Designing a nanobody against a bacterial DUF2853 family protein

This site on a bacterial DUF2853 family protein poses a problem of polar fit. Its mostly helical surface mixes lysines and arginines with hydrogen-bonding groups and small nonpolar patches, all of which a nanobody must accommodate at once.

Target sequence: MADWAADVKKYAPDADDTVIAGIVKHCGIALQSADSSLVSFSDPAELARVRESFLKKKLGLTEDDASLDAAISSVGAKLAGTSRRNRVTVYYLLADHFGKLSLFG

Starting nanobody: QVQLVESGGGLVQAGGSLRLSCAASGYTFSTYEMGWFRQAPGKEREGVAAMTSDGSKALYADSVKGRFTISRDKGKNTVYLQMDSLKPEDTATYYCAAGDDIYSPGDFDQWGQGTQVTVSS

The two are predicted to dock like this:
């Protein structure tokens, strides 16, 4: 099993393992395929899915689409040094950005 | 009122095959992402397979890859799980579930009653 926590901690060294485990559980079998365990920042349909499902529904955010898309872009910029952008890490950084990590702990 | 009804479970010998069906009623099937979960006695429920609403992408648990196939028929409002090369460890109650995003199956909130699959050695 991949070490999702290690990747999160490259960008958030103080990340709580319980929160990371909650995000791993949220993603479920999506983490058991190489393609679905990553987020493609060049795929507009995938980014819309992150906005509509994760940000709006799971995190309960009511900001407008432009603000949510800007946050997604900001996380993408933080991960630009790697070609593999792990879904767990993307979701962790977005939840942290909006102060919603407690939903997973 | 939405309902998901599973069928096709039963007793089968190891190496055999079964096809589970999940009929959806009460809302538009084409807008839901669908999944199959299973729970054996004394174990936590686990995801088995999931498919996008348009059928373009399917996900599988490592334990079933190459043996199970999820599919959907929007004309019949039905999702299927073809189970081949069955093993005793596949014995469980199998549940159909629906949600908004196969990448977030932890949020699936519409569930069927389950159908029993028993694989004898």
């Amino acid at each position: 099993m991949a070490d999702w926590a290690a990747d999160v901690k490259k960008y958030a060294p103080d990340a709580d393992d319980t929160v990371i485990a909650g995000i791993v559980k949220h993603c479920g079998i999506a983490l058991q395929s190489a393609d679905s365990s990553l987020v493609s920042f060049s795929d507009p349909a995938e980014l819309a899915r992150v906005r509509e499902s994760f940000l709006k529904k799971k995190l309960g955010l009511t900001e407008d689409d432009a603000s949510l898309d800007a946050a997604i872009s900001s996380v993408g910029a933080k991960l630009a040094g790697t070609s593999r952008r792990n879904r767990v890490t993307v979701y962790y950084l977005l939840a942290d950005h909006f102060g919603k990590l407690s939903l997973f702990g | 009122q939405v309902q998901l009804v599973e069928s096709g479970g039963g007793l089968v010998q190891a190496g055999g095959s079964l096809r589970l069906s999940c009929a959806a009623s009460g809302y538009t099937f084409s807008t839901y992402e669908m999944g199959w979960f299973r729970q054996a006695p004394g174990k936590e429920r686990e995801g088995v397979a999931a498919m996008t609403s348009d059928g373009s992408k399917a996900l599988y648990a490592d334990s079933v890859k190459g043996r199970f196939t999820i599919s959907r028929d929007k004309g019949k409002n039905t999702v299927y799980l073809q189970m081949d090369s069955l093993k005793p460890e596949d014995t469980a109650t199998y549940y159909c579930a629906a949600g908004d995003d196969i990448y977030s199956p932890g949020d699936f909130d519409q569930w069927g009653q389950g159908t029993q699959v028993t694989v004898s050695s």

Structures and effects on binding are all computational predictions, and none has been measured. Numbering is sequential along each chain, not by an antibody scheme. Each step makes substitutions in the incumbent, the best nanobody so far, and is judged against it.

Step 1. What do Y103T and S104T, neighbours in CDR3, do? Result: they are predicted to diminish binding sharply. Tyr103 lies against the target's Ala30, Ser36, Arg49 and Arg87, while Ser104 hydrogen-bonds to target His26. The double threonine variant cannot be placed reliably, and neither substitution can be blamed alone.

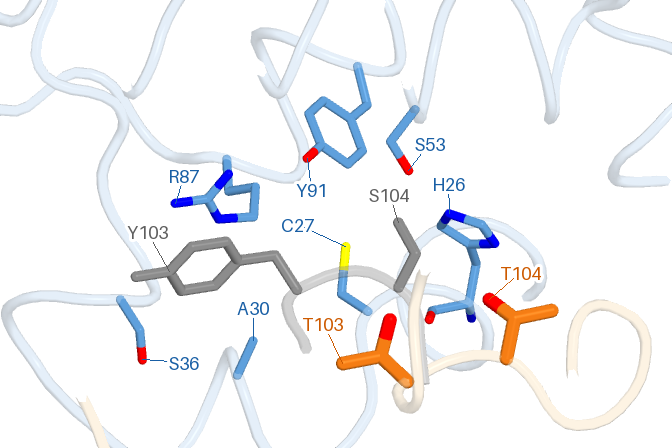
Y103T and S104T laid onto the earlier pose near target His26, Ala30 and Arg87, with old side chains gray, new ones orange and target residues blue. Throughout, dashed lines are the polar contacts of just the one model drawn; a bond that most other predictions lack is treated as absent in the text.

Step 2. How does E33Q in CDR1 fare? Result: the predicted effect is negative. Glu33 forms a salt bridge with target Arg49, whereas glutamine, similar in size but neutral, holds no lasting contact. The charge probably matters in this design.

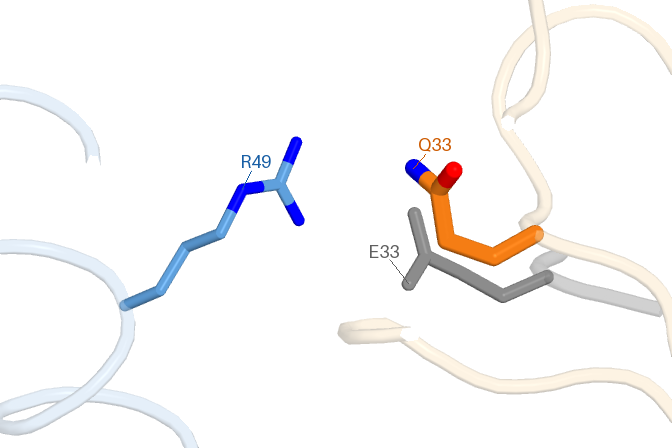
E33Q beside target Arg49.

Step 3. What follows from D107G in CDR3? Result: it is predicted to boost binding and becomes the incumbent. Asp107's salt bridge with target Lys58 goes, and glycine only grazes target His26. Hydrogen bonds rearrange: the binder's Asp100 replaces Asp101 at target Ser53, and Ser104 switches from target His26 to Tyr91. Glycine may let the loop settle more favorably.

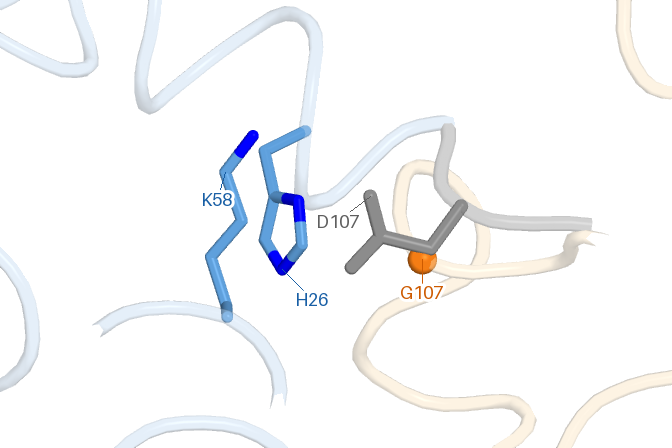
D107G with target His26 and Lys58.

Step 4. What about T31S and E33D in CDR1, with S104D in CDR3? Result: the variant underperforms in silico. Position 31 stays uninvolved, Asp33 keeps the bridge to target Arg49, and Asp104 hydrogen-bonds to target His26, Ser53 and the Phe54 backbone. However, the binder's bonds from position 104 to target Tyr91 and from Asp100 to target Ser53 disappear, perhaps outweighing the gains.

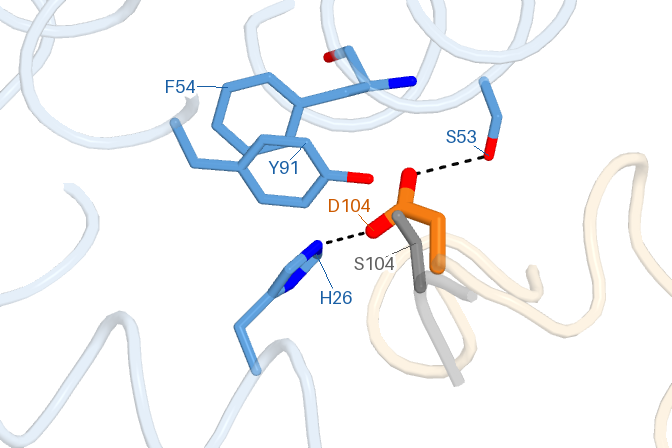
S104D among target His26, Ser53, Phe54 and Tyr91.

Step 5. How does P105D in CDR3 compare? Result: it is a much poorer predicted binder. Proline's contact with target Cys27 gives way to a backbone hydrogen bond with target His26. The bonds from Asp100 to target Ser53 and Ser104 to target Tyr91 are lost, suggesting that proline helps shape this version of the loop.

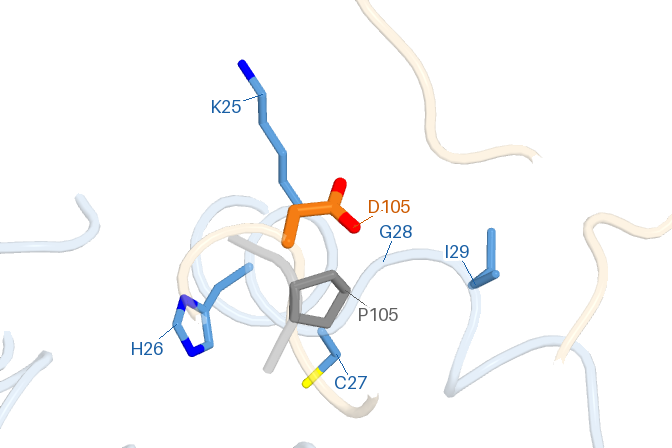
P105D beside target Lys25 through Ile29.

Step 6. What happens with D100Q, S104G and G106Y, all in CDR3? Result: the set is expected to reduce affinity greatly, and its placement is uncertain. It removes Asp100's charge, paired with target Lys57, and Ser104's hydroxyl, bonded to target Tyr91. It also adds bulk where Gly106 meets the backbone of target His26. Any of these could be responsible.

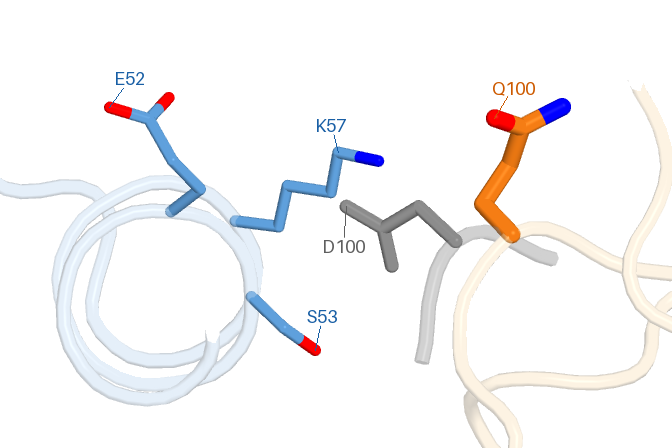
D100Q near target Glu52, Ser53 and Lys57.

Step 7. How do L59K in CDR2 and Y103H in CDR3 fare? Result: the predicted effect is strongly negative, with no dependable binding geometry. Leu59 covers the target's nonpolar Ile29 and Ala30, an unlikely home for lysine's charge. Histidine also shrinks the ring beside target Arg49 and Arg87, so the cause is unresolved.

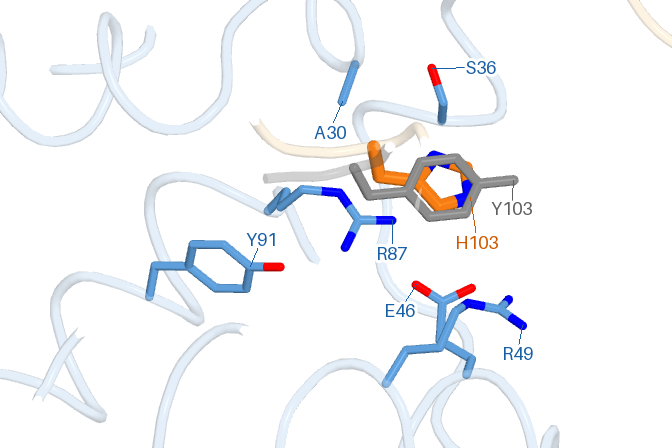
Y103H near target Ala30, Ser36, Arg49 and Arg87.

Step 8. What does D101T in CDR3 do? Result: it is predicted to diminish binding severely, and the model finds no convincing arrangement. Asp101 touches target Ser53 and forms a salt bridge with target Arg49. Threonine is neutral and branched, so both charge and loop shape may suffer.

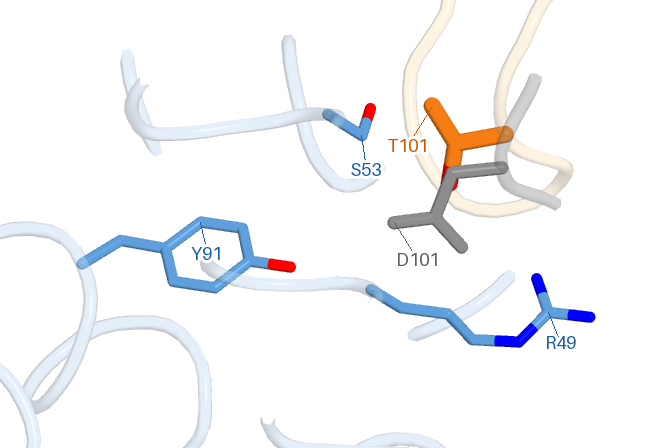
D101T laid onto the earlier pose near target Arg49, Ser53 and Tyr91.

Step 9. What comes of T52S in CDR2 with Y103N in CDR3? Result: the pair outperforms in silico and is carried forward. Position 52 loses a faint contact with target Arg49, and Asn103 keeps only target Arg87 among tyrosine's partners. The binder's Lys57 now hydrogen-bonds to target Ser36, Pro105 shifts from target Cys27 to Ile29, and Gly107 bonds to the backbone of target His26. Smaller side chains may permit this reseating, though neither is tested alone.

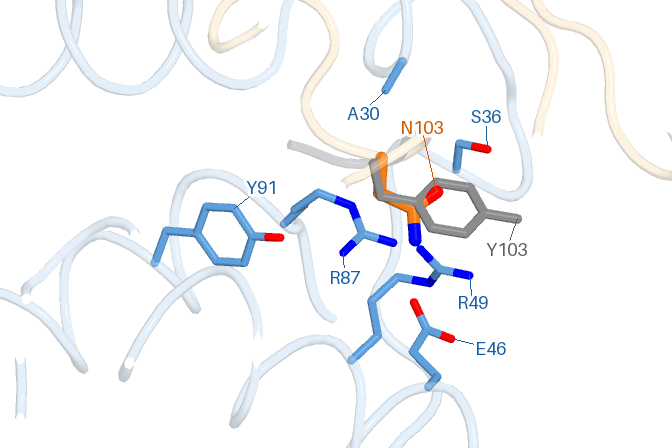
Y103N near target Ala30, Ser36, Arg49 and Arg87.

Step 10. What about T28G in CDR1, with P105D and G107S in CDR3? Result: the trio is expected to enhance affinity and becomes the incumbent. Position 28 stays off the interface, and Ser107 gives up glycine's backbone bond. Proline touches target Ile29, whereas Asp105 lies along target Cys27 and Gly28 and hydrogen-bonds to the target backbone at His26, Cys27 and Ile29. Framework Glu44 regains a salt bridge with target Lys25. Given step 5, aspartate's value apparently depends on the surrounding substitutions.

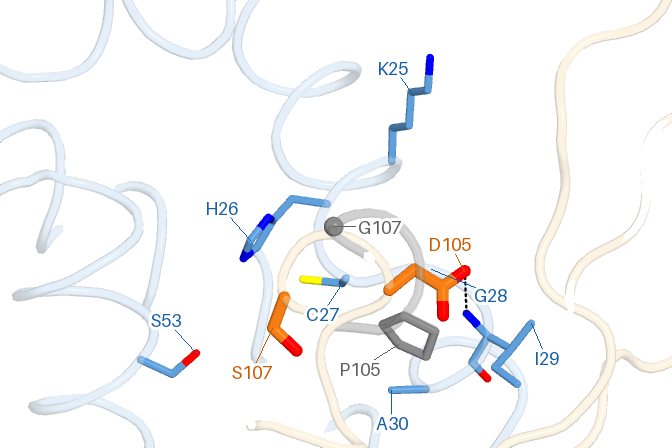
P105D and G107S with target Lys25 through Ala30 and Ser53.

Step 11. How do N103W and D105Y in CDR3 compare? Result: they give a far poorer predicted binder, without a trustworthy placement. In the incumbent, Asn103 hydrogen-bonds to target Ser36 and Asp105 sits close to the target backbone. Large aromatic rings may crowd these polar contacts.

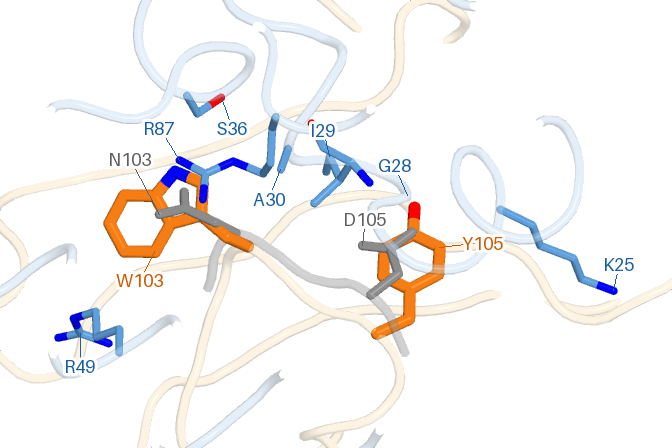
D105Y and N103W near target Gly28, Ile29, Ser36 and Arg87.

Step 12. What happens at the same positions with N103Q and D105G? Result: the predicted effect is heavily negative, and the complex is poorly defined. Glutamine lengthens the side chain that reaches target Ser36, while glycine removes the carboxylate beside target Ile29. Either could unsettle the loop.

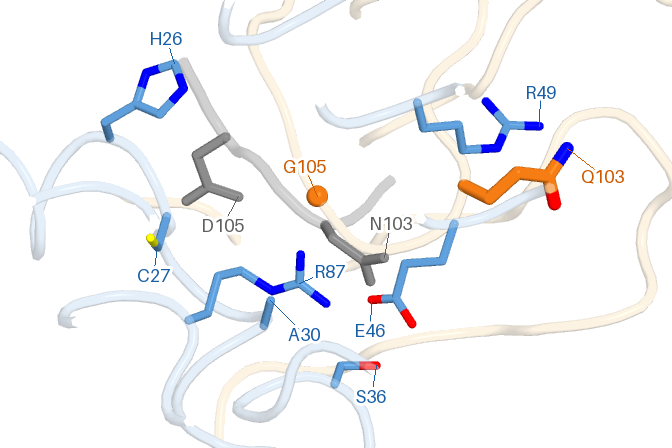
N103Q and D105G laid onto the earlier pose near target His26, Cys27, Ser36 and Arg87.

Step 13. What do L59I in CDR2 and D100W and G106Y in CDR3 do? Result: the variant underperforms badly in silico. Ile59 keeps target Ile29 and Ala30 but loses Ser36. Trp100 rests against target Ser53 and Lys57 without aspartate's hydrogen bond or salt bridge. Tyr106 retains its backbone bond and reaches target Lys58, but Asn103 and Ser104 lose their bonds to target Ser36 and Tyr91. Added bulk seems poor compensation for these polar links.

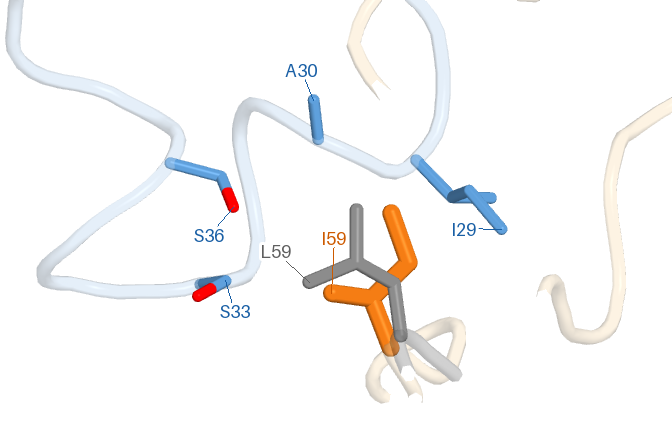
L59I beside target Ile29, Ala30, Ser33 and Ser36.

Step 14. How do N103Y and S104L in CDR3 fare? Result: they are expected to reduce affinity substantially. Tyr103 recovers its original contacts, and Leu104 nestles among target His26, Cys27, Phe54 and Tyr91. Yet hydrogen bonds to target Ser36, from the binder's Lys57 and position 103, vanish, as does the one to target Tyr91. Asp100 also lets go of target Ser53. Again, polar pairing appears to count for more than coverage.

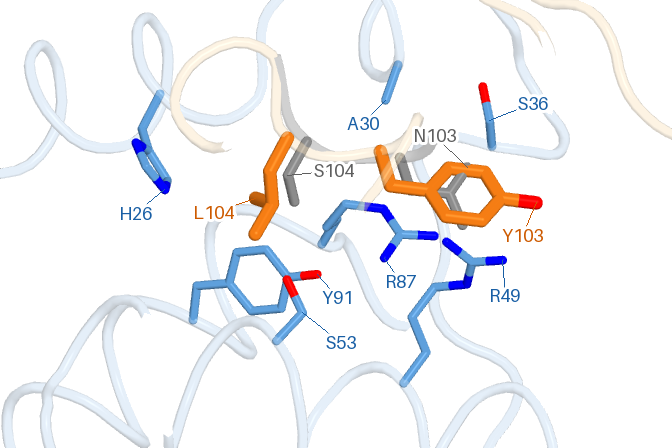
N103Y and S104L near target His26, Ser36, Arg87 and Tyr91.

Step 15. What follows from E33I in CDR1 with D101N in CDR3? Result: the pair is predicted to diminish binding markedly. Position 33 has no persistent contact before or after, and Asn101 touches target Arg49 and Ser53 more than aspartate does. These contacts do not explain the drop, though losing two negative charges near an arginine may.

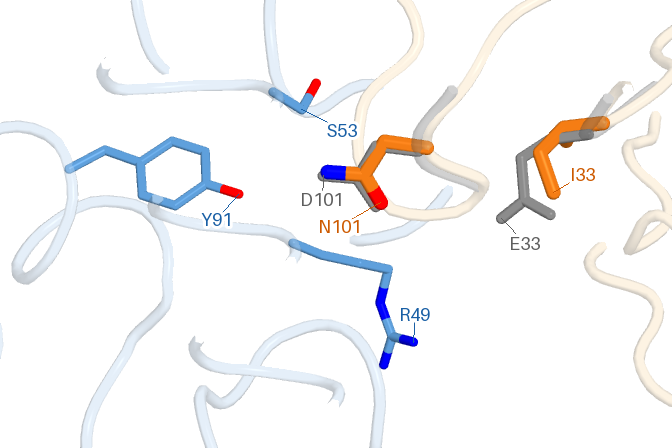
D101N and E33I near target Arg49, Ser53 and Tyr91.

Step 16. What about L59R in CDR2 with D105G in CDR3? Result: this is a far weaker predicted binder, and its position is unreliable. Arginine puts charge where leucine covers target Ile29 and Ala30, and glycine removes the carboxylate next to that patch. Their effects cannot be separated.

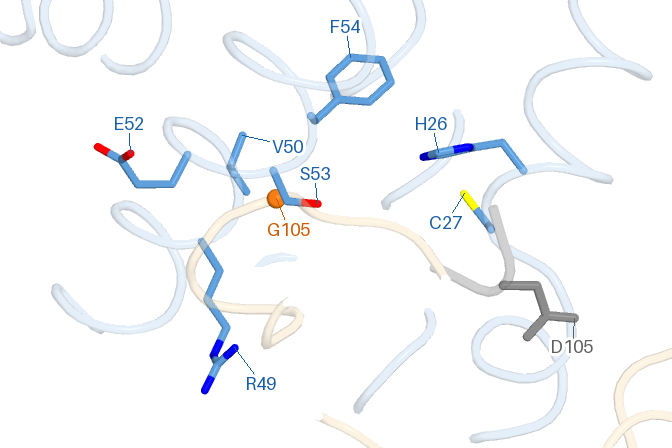
D105G laid onto the earlier pose, with target His26, Cys27, Arg49 and Ser53.

Step 17. What does S104D in CDR3 do alone? Result: the predicted effect is strongly negative. Aspartate hydrogen-bonds to target His26 instead of Tyr91, and Asp100 loses its bond to target Ser53. The same losses occur in step 4, suggesting that a small neutral hydroxyl fits here better than a charge.

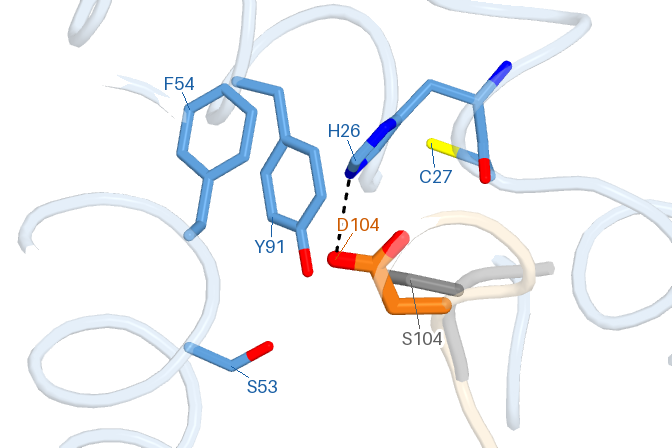
S104D among target His26, Cys27, Ser53, Phe54 and Tyr91.

The best design comes from step 10. It carries T28G, T52S, Y103N, P105D and G107S, has a confidently modelled interface, and far outperforms the start in silico.

Final nanobody: QVQLVESGGGLVQAGGSLRLSCAASGYGFSTYEMGWFRQAPGKEREGVAAMSSDGSKALYADSVKGRFTISRDKGKNTVYLQMDSLKPEDTATYYCAAGDDINSDGSFDQWGQGTQVTVSS

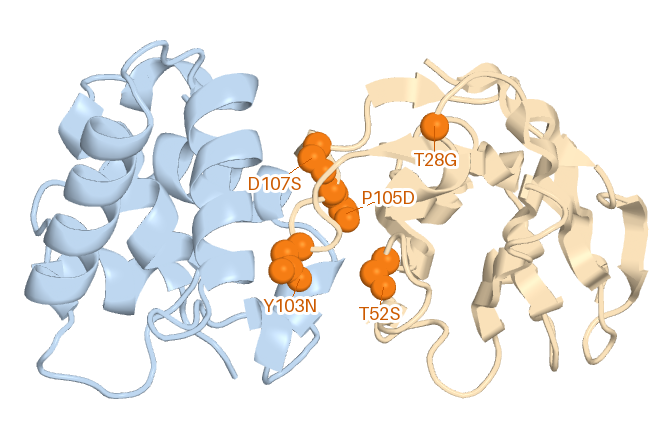
The final complex, target pale blue and binder pale orange, with side chains that differ from the start as orange spheres.

The predictions favor a CDR3 of small, polar residues. Asp100 pairs with target Lys57 and Ser53, Asn103 meets target Ser36 and Arg87, and Ser104 bonds to target Tyr91. Asp105 and Gly106 follow the target backbone from His26 to Ile29, although Asp105 is favored only alongside the other retained substitutions.

Outside CDR3, the modelled interface uses nonpolar Leu59 over target Ile29 and Ala30, and the binder's Lys57 at target Ser36. Framework Glu44 pairs with target Lys25, while Asp62 and Lys65 hold target Gln32.

The predictions also favor keeping Glu33 and Asp101 acidic, despite their scant final contacts. They argue against charge at 104 and aspartate at 107 and, from combined substitutions only, against positive charge at 59 or added bulk across the final CDR3.